The target is a Fur family zinc uptake transcriptional regulator from Hyphomicrobiales.

Target sequence: MPDPHRHDHDHDHHHAHAGHDHGPCGHSDPAAFMRHAEEICRAKGTQLTPLRRRVLEALAAAERPLGAYDLVERLGRERRIAPISVYRVLDVLIEAGLIHRIATRNTYLPCNHAHESHAATVFLVCSSCGGVDEVTSDEIAASLTGTAAATGFRPGARAVEVEGECAGCQAAASPR

Starting minibinder sequence: SEDEIFDKMFDIIFKAIREVEKKLRKARADGDAEEAEKLSEEQRFLNELLEILKELFREYERAN

Computed backbone of the complex, before any changes:
């Protein structure tokens, strides 16, 4: 059957499996994220060791953010991986700007590679399923900067976490 | 070694978190709101403990 290309200005997906299709690069493509991660590591001089690569791959393939315990279990099936090794990797990957930590859940997800950090990143965290949608907003960045300037504080990177309930979990709670 | 001790402490907390998550999913699927609330409190406690342990490990690394 002919599949009409949906090149409308919105991103309504006719094959959407109801999951979020947002990848860290604006599309749900783990292979594209790994190519981006390789480029960033090369540019910053961060070595992409085997364990660092495996952690990034697991995060990129996951349907939702993962915690350190998820990574230890998933990656340690053939050969045990020490939890402290995972935390050290996560710290390196955060420093490289390749992943974000969701503080309210102690979970991690890939981050997009656009790094002009004048925008604010907003993480919409579902308290029921742990899913996260990432959006960026110049308007929120301006508000945060204005509020901080009123106190004499100079903001650095701007990220905001908003805890709530996603549409999928709302529907599951009221199945009618 | 101190690394091995920290790894064991993390392993203990990780196992506890996993068990609470399994029970929480079951309680929610069964519609047992009282059990789900109790387990949610346990989950919050274990996550706070994990954060404290992570911070302790970072302070240990800085000092050594």
């Amino acid at each position: 059957m002919p599949d009409p290309h949906r090149h409308d200005h919105d991103h309504d997906h006719h094959h959407a499996h109801a999951g979020h299709d947002h990848g860290p690069c604006g599309h749900s493509d783990p292979a594209a994220f790994m190519r981006h991660a390789e480029e960033i590591c090369r540019a910053k001089g961060t070595q992409l060791t085997p364990l660092r690569r495996r952690v990034l791959e697991a995060l990129a393939a996951a349907e939702r953010p993962l915690g350190a315990y998820d990574l230890v279990e998933r990656l340690g099936r053939e050969r045990r991986i020490a939890p402290i090794s995972v935390y050290r990797v996560l710290d390196v990957l955060i420093e490289a700007g390749l992943i974000h930590r969701i503080a309210t859940r102690n979970t991690y997800l890939p981050c997009n590679h656009a790094h002009e950090s004048h925008a604010a990143t907003v993480f919409l965290v579902c308290s029921s399923c742990g899913g996260v949608d990432e959006v960026t907003s110049d308007e929120i960045a301006a508000s945060l900067t204005g509020t901080a300037a009123a106190t004499g504080f100079r903001p650095g990177a701007r990220a905001v976490e908003v805890e709530g309930e996603c549409a999928g979990c709302q529907a599951a709670a009221s199945p009618r | 070694s101190e690394d091995e001790i920290f790894d064991k402490m993390f392993d203990i907390i990780f196992k506890a978190i996993r068990e609470v998550e399994k029970k929480l999913r079951k309680a929610r699927a069964d519609g047992d709101a009282e059990e789900a609330e109790k387990l949610s409190e346990e989950q919050r406690f274990l996550n706070e403990l994990l954060e404290i342990l992570k911070e302790l490990f970072r302070e240990y690394e800085r000092a050594n």

All structures and binding effects are computed rather than measured, and may be mistaken.

## Variant 1: Gln43→Arg

Gln43→Arg, in the binder's second helix, leaves the modelled interaction about as strong as before. Neither side chain makes a lasting contact with the target, so the added charge appears to have no partner. Elsewhere, binder Glu21 stops resting against target Tyr69. The starting design remains the baseline.

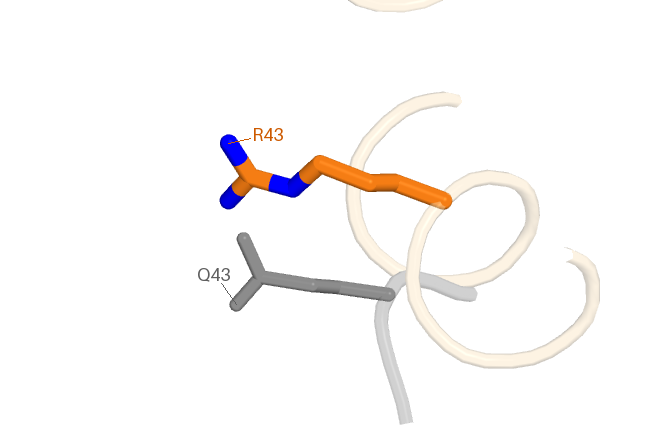
Binder Gln43→Arg is shown with the old side chain in gray and the new in orange; target residues, blue in close-ups, are too distant to appear here. The close-ups each come from a single predicted structure, whose polar contacts are dashed; a bond that most other predictions lack is treated as absent in the text.

## Variant 2: Phe14→Tyr and Arg18→Tyr

With Phe14→Tyr and Arg18→Tyr in the first helix, the design is a poorer predicted binder. In the baseline, binder Phe14 sits among target Ala68, Tyr69, Val72, Pro83 and Tyr87, while binder Arg18 forms a salt bridge with target Glu73. The variant cannot be placed reliably on the target, so its contacts are unknown. A hydroxyl may be costly to bury in this largely nonpolar patch, but the two substitutions cannot be judged separately. Neither is kept.

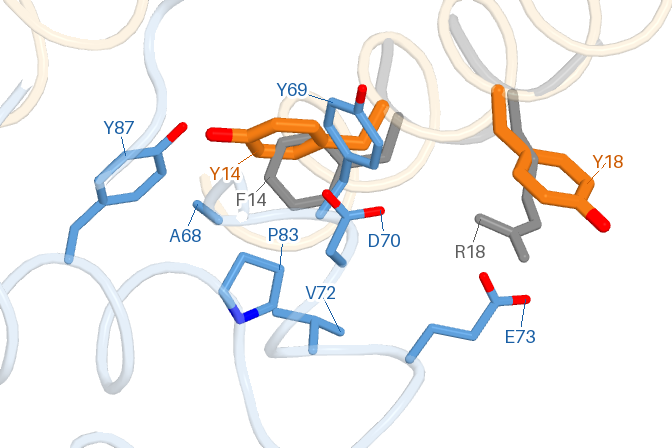
Binder Phe14→Tyr and Arg18→Tyr are overlaid on the baseline pose, with target residues including Tyr69, Glu73, Pro83 and Tyr87.

## Variant 3: Asp7→Ser

Asp7→Ser, in the first helix, comes out behind in the prediction and is dropped. Binder Asp7 lies against target Ala82, Pro83 and Ile84 and hydrogen-bonds to the backbone of Ile84. No dependable binding geometry emerges with serine. Although serine can form hydrogen bonds, its shorter side chain may not reach the target backbone from this helix.

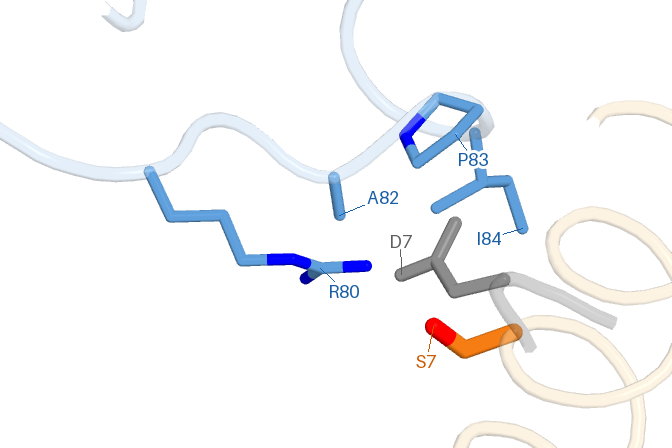
Binder Asp7→Ser is shown beside target Arg80, Ala82, Pro83 and Ile84.

## Variant 4: Arg18→Leu

The first-helix substitution Arg18→Leu comes out about level with the baseline in the prediction. The salt bridge to target Glu73 disappears, but leucine lies against both Glu73 and Tyr69 of the target, and binder Arg28 gains a hydrogen bond to the backbone of target Ser128. The new contacts may offset the lost charge pair, or that pair may contribute little. The baseline keeps Arg18.

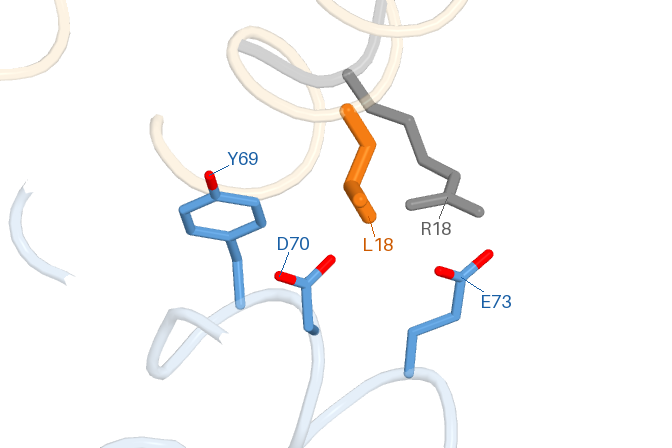
Binder Arg18→Leu appears with target Tyr69, Asp70 and Glu73.

## Variant 5: Asp7→Tyr and Asn47→Ser

When Asp7→Tyr in the first helix is combined with Asn47→Ser in the second, the modelled interaction gets much weaker. Binder Asn47 only grazes target Asn106 in the baseline, whereas binder Asp7 fits closely against the target backbone. The variant's position on the target is uncertain. A bulky ring at position 7 is a plausible cause, though it is not tested alone, and both substitutions are discarded.

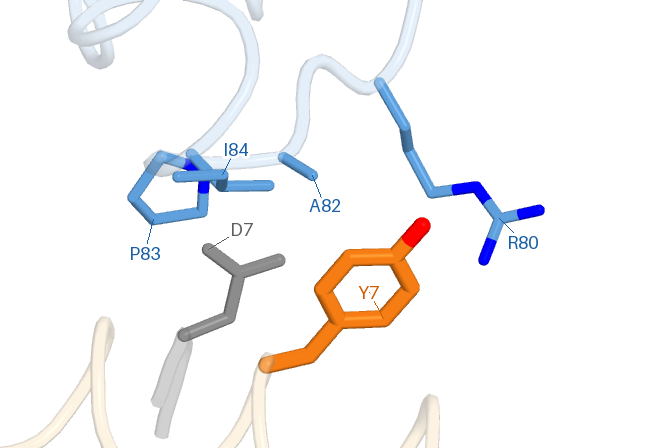
Binder Asp7→Tyr is drawn near target Arg80, Ala82, Pro83 and Ile84.

## Variant 6: Asp3→Gly and Phe14→Glu

Asp3→Gly and Phe14→Glu, both in the first helix, give a far poorer predicted binder and are not retained. Binder Asp3 ordinarily touches target Ile84 and pairs with target Arg88. Glycine removes that side chain and tends to destabilize helices, while glutamate at binder position 14 brings a charge to the nonpolar patch that phenylalanine covered. Either could explain why no well-defined complex results.

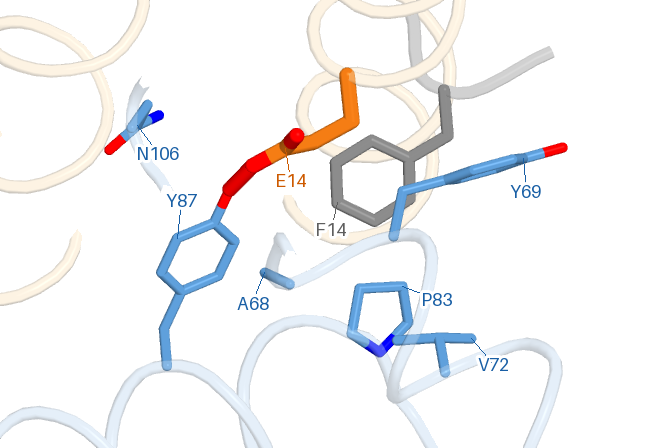
Binder Phe14→Glu is shown among target Ala68, Tyr69, Val72, Pro83, Tyr87 and Asn106.

## Variant 7: Asp7→Met

On its own, Asp7→Met puts the design far behind in the prediction. Methionine could in principle cover the nonpolar surfaces of target Pro83 and Ile84, but it is longer than aspartate and a poor hydrogen-bond partner. The modelled arrangement becomes unreliable, which suggests that hydrophobic contact cannot stand in for the bond to the target backbone. The baseline is unchanged.

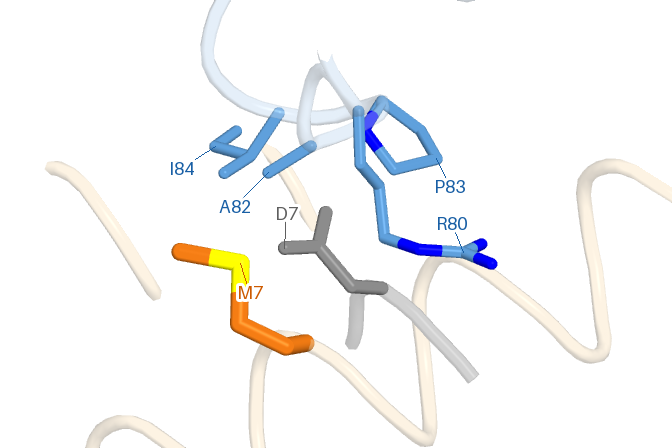
Binder Asp7→Met appears next to target Arg80, Ala82, Pro83 and Ile84.

## Variant 8: Phe10→Leu, Phe14→Leu and Glu51→Asp

With Phe10→Leu and Phe14→Leu in the first helix and Glu51→Asp in the second, the modelled interaction gets weaker. Both binder phenylalanines contact target Pro83 and Tyr87 in the baseline, and binder Glu51 forms a salt bridge with target Arg101. Each replacement preserves hydrophobicity or charge but is smaller, so shape and reach may matter. Without a trustworthy structure or separate tests, no single substitution can be blamed. None is carried forward.

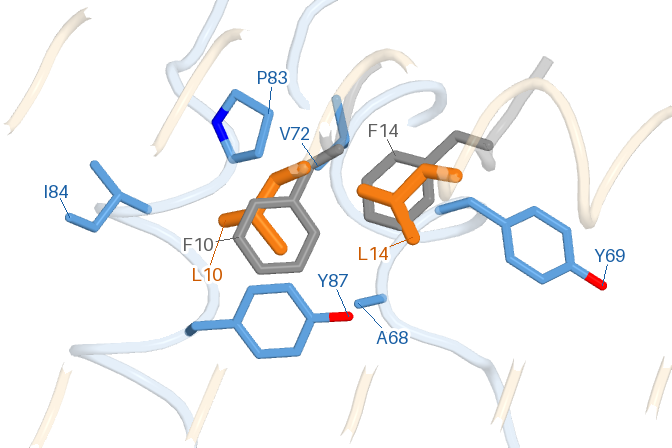
Binder Phe10→Leu and Phe14→Leu are drawn with target Ala68, Tyr69, Val72, Pro83, Ile84 and Tyr87.

## Variant 9: Asp7→Ser, Asn47→Gln and Glu51→Lys

Joining Asp7→Ser to the second-helix substitutions Asn47→Gln and Glu51→Lys produces a much poorer predicted binder. Its placement is unresolved, and the setback exceeds that of Asp7→Ser alone. Lysine at binder position 51 could turn the attraction to target Arg101 into repulsion, although the longer amide near target Asn106 may also contribute. The starting design is still the baseline.

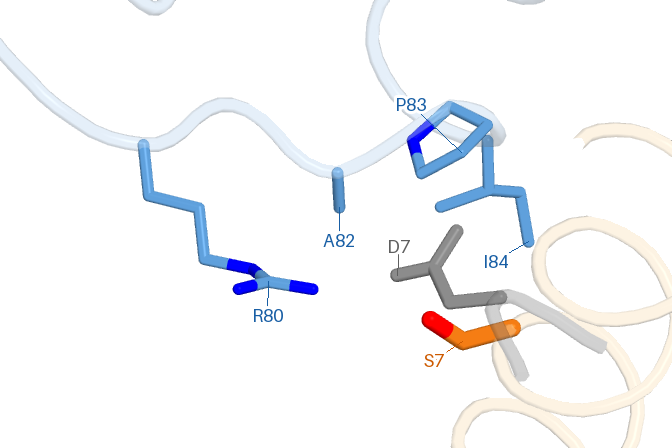
The binder's Asp7→Ser substitution in this variant is shown with target Arg80, Ala82, Pro83 and Ile84.

## Variant 10: Asp7→Asn

With Asp7→Asn, the modelled interaction gets stronger, and this variant becomes the baseline. Asparagine keeps the hydrogen bond to the backbone of target Ile84 and the contacts with target Pro83 and Ile84, giving up only the one with Ala82. No new contact explains the gain. One possibility is that a neutral amide of nearly the same shape makes the same bond while shedding water more easily than a carboxylate.

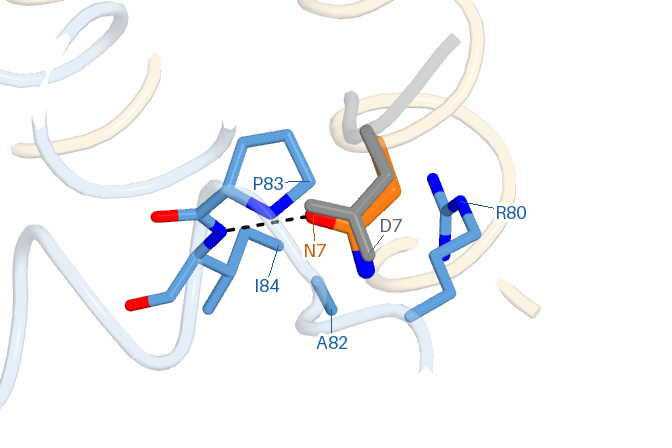
Binder Asp7→Asn is drawn beside target Arg80, Ala82, Pro83 and Ile84.

## Variant 11: Asn7→His and Arg58→Glu

Asn7→His in the first helix, paired with Arg58→Glu in the second, comes out far behind in the prediction. Histidine's ring may fit poorly where asparagine meets the target backbone. Binder Arg58 forms a salt bridge with target Asp91, which glutamate would be expected to repel. The variant has no reliable docked structure, and the two effects cannot be separated. Both substitutions are set aside.

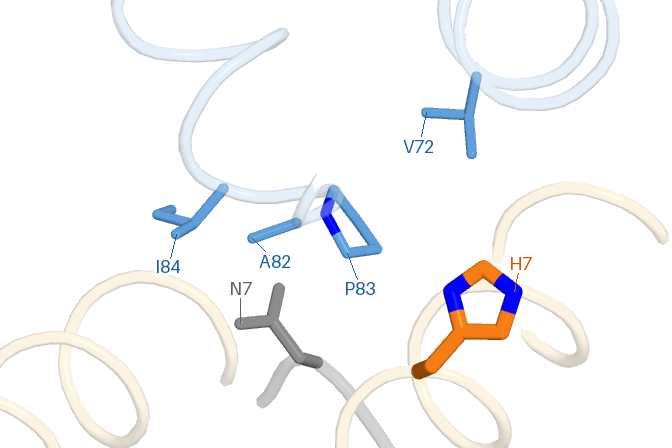
Binder Asn7→His appears with target Val72, Ala82, Pro83 and Ile84.

## Variant 12: Asn7→Pro

Asn7→Pro makes the modelled interaction far weaker, so the binder keeps Asn7. Proline has no side-chain group to bond with the backbone of target Ile84, and it also lacks the backbone amide hydrogen that helps hold a helix together. Both features may underlie the failure to find a convincing binding mode.

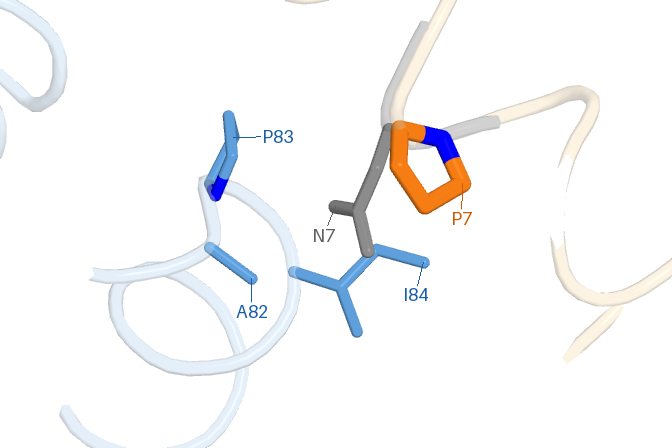
Binder Asn7→Pro is superimposed on the baseline pose near target Ala82, Pro83 and Ile84.

## Variant 13: Ile17→Gln

Ile17→Gln, in the first helix, yields a better predicted binder and joins Asn7 in the baseline. Isoleucine rests against target Tyr69, whereas glutamine only brushes it. Elsewhere, binder Lys54 recovers a hydrogen bond to target Tyr108 seen in the starting design, and binder Glu21 comes near the similarly charged target Asp70. These mixed changes do not clearly explain the improvement.

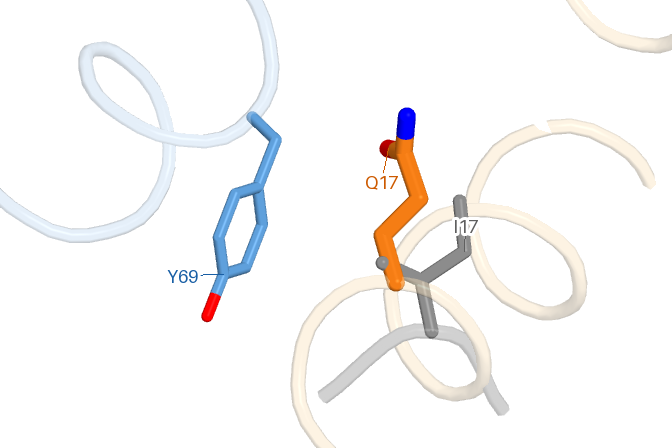
Binder Ile17→Gln is shown next to target Tyr69.

## Variant 14: Arg18→His

After Arg18→His, the design falls far behind in the prediction, and the substitution is rejected. Binder Arg18 now lies against target Tyr69 and pairs with target Glu73; histidine keeps the tyrosine contact but hydrogen-bonds to target Asp70 instead. The binder shifts, bringing its Asp11, Lys15 and Gln17 against target Pro83, Tyr69 and Asn106, respectively. Binder Asp3 loses target Ile84 and Arg88, and binder Phe10 loses target Pro83. Because leucine gave up the same salt bridge without penalty, albeit in an earlier baseline, the shift is a likelier cause than the missing charge at position 18.

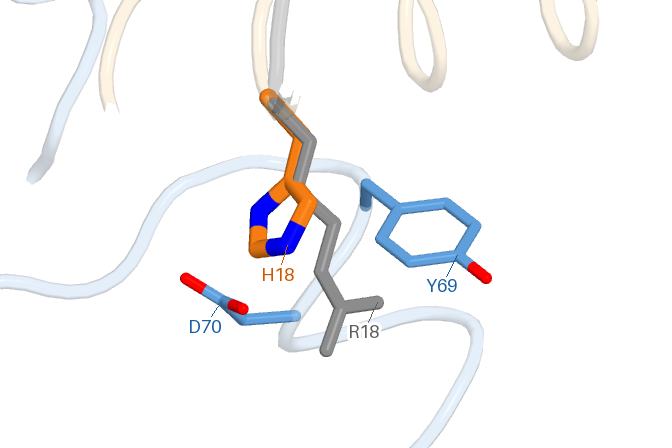
Binder Arg18→His is shown with target Tyr69 and Asp70, the previous binder overlaid on the new pose.

## Variant 15: Glu21→Asp, Ala33→Arg and Ser40→Lys

Glu21→Asp in the first helix, together with Ala33→Arg and Ser40→Lys in the second, comes out ahead in the prediction. Binder Glu21 lies near the negative charge of target Asp70, while the shorter Asp21 hydrogen-bonds to target Tyr69. Binder Lys40 just reaches target Ser127 and Ser128, where serine made no persistent contact, and position 33 has no stable partner before or after. Trading repulsion for a hydrogen bond may help, but no substitution is isolated. All three enter the baseline.

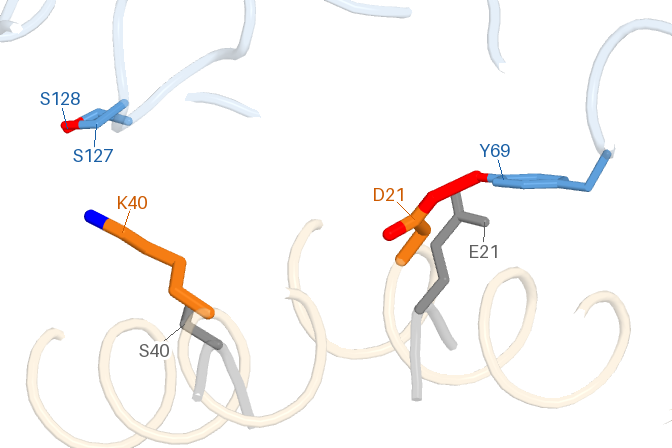
Binder Glu21→Asp and Ser40→Lys are drawn with target Tyr69, Ser127 and Ser128.

## Variant 16: Arg28→Val and Lys54→Val

With Arg28→Val in the first helix and Lys54→Val in the second, the modelled interaction gets stronger, and both are kept. Binder Val28 still touches target Ser128 but lacks arginine's hydrogen bond to its backbone. Binder Val54 maintains contact with target Tyr87 without placing a positive charge near target Arg101. Meanwhile, binder Lys40 settles against target Ser127 and hydrogen-bonds to it, and binder Asn47 gains a backbone hydrogen bond to target Asn106 as binder Glu51 loses its bond to that residue. Relief of repulsion is a plausible reason for the gain, though neither valine can be credited alone.

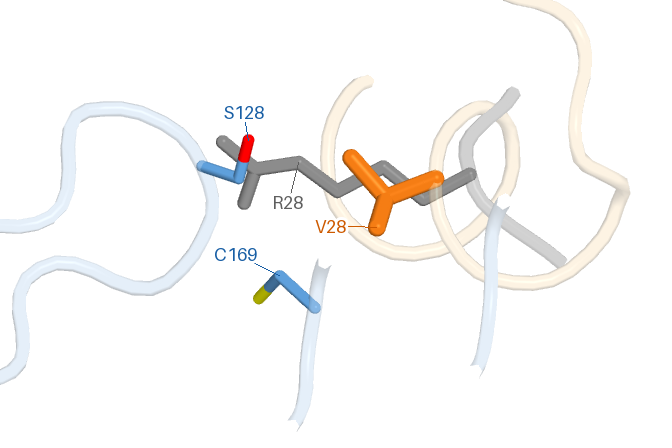
Binder Arg28→Val appears near target Ser128 and Cys169, with the previous binder overlaid on the new pose.

## Final design and target preferences

Variant 16 is the best design overall and a far better predicted binder than the starting sequence, with a confidently modelled interface. It carries Asp7→Asn, Ile17→Gln, Glu21→Asp, Arg28→Val, Ala33→Arg, Ser40→Lys and Lys54→Val.

Final minibinder sequence: SEDEIFNKMFDIIFKAQREVDKKLRKAVADGDREEAEKLKEEQRFLNELLEILVELFREYERAN

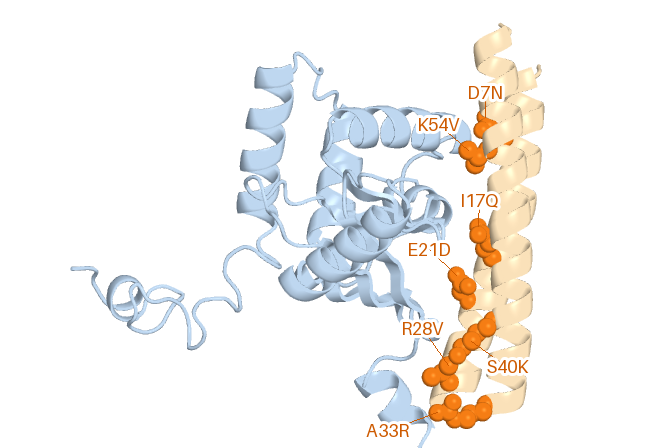
The final complex is shown with the target in pale blue, the binder in pale orange and side chains that differ from the start as orange spheres.

The predictions favor a nonpolar center in which binder Phe10 and Phe14 cover target Ala68, Tyr69, Pro83, Ile84 and Tyr87, supported by binder Val54 and Phe57. Every variant replacing Phe10 or Phe14 does worse, though always with more than one substitution. The clearest preference is at binder position 7, for a compact side chain that hydrogen-bonds to the backbone of target Ile84, with asparagine ahead of aspartate. Serine, methionine and proline are disfavored there, as are the combinations containing tyrosine or histidine.

Around this center, the favored design matches charges: binder Asp3 and Glu61 with target Arg88, binder Asp11 with target Arg80, binder Glu51 with target Arg101, and binder Arg58 with target Asp91. Polar side chains suit the edge, with binder Gln17 and Asp21 beside target Tyr69 and binder Lys40 reaching target Ser127 and Ser128. Binder position 18 accepts arginine or leucine but fares poorly with histidine. More tentatively, since the evidence comes from combined substitutions, the predictions favor preserving the charges at binder positions 51 and 58 and keeping like charges away from target Asp70 and Arg101.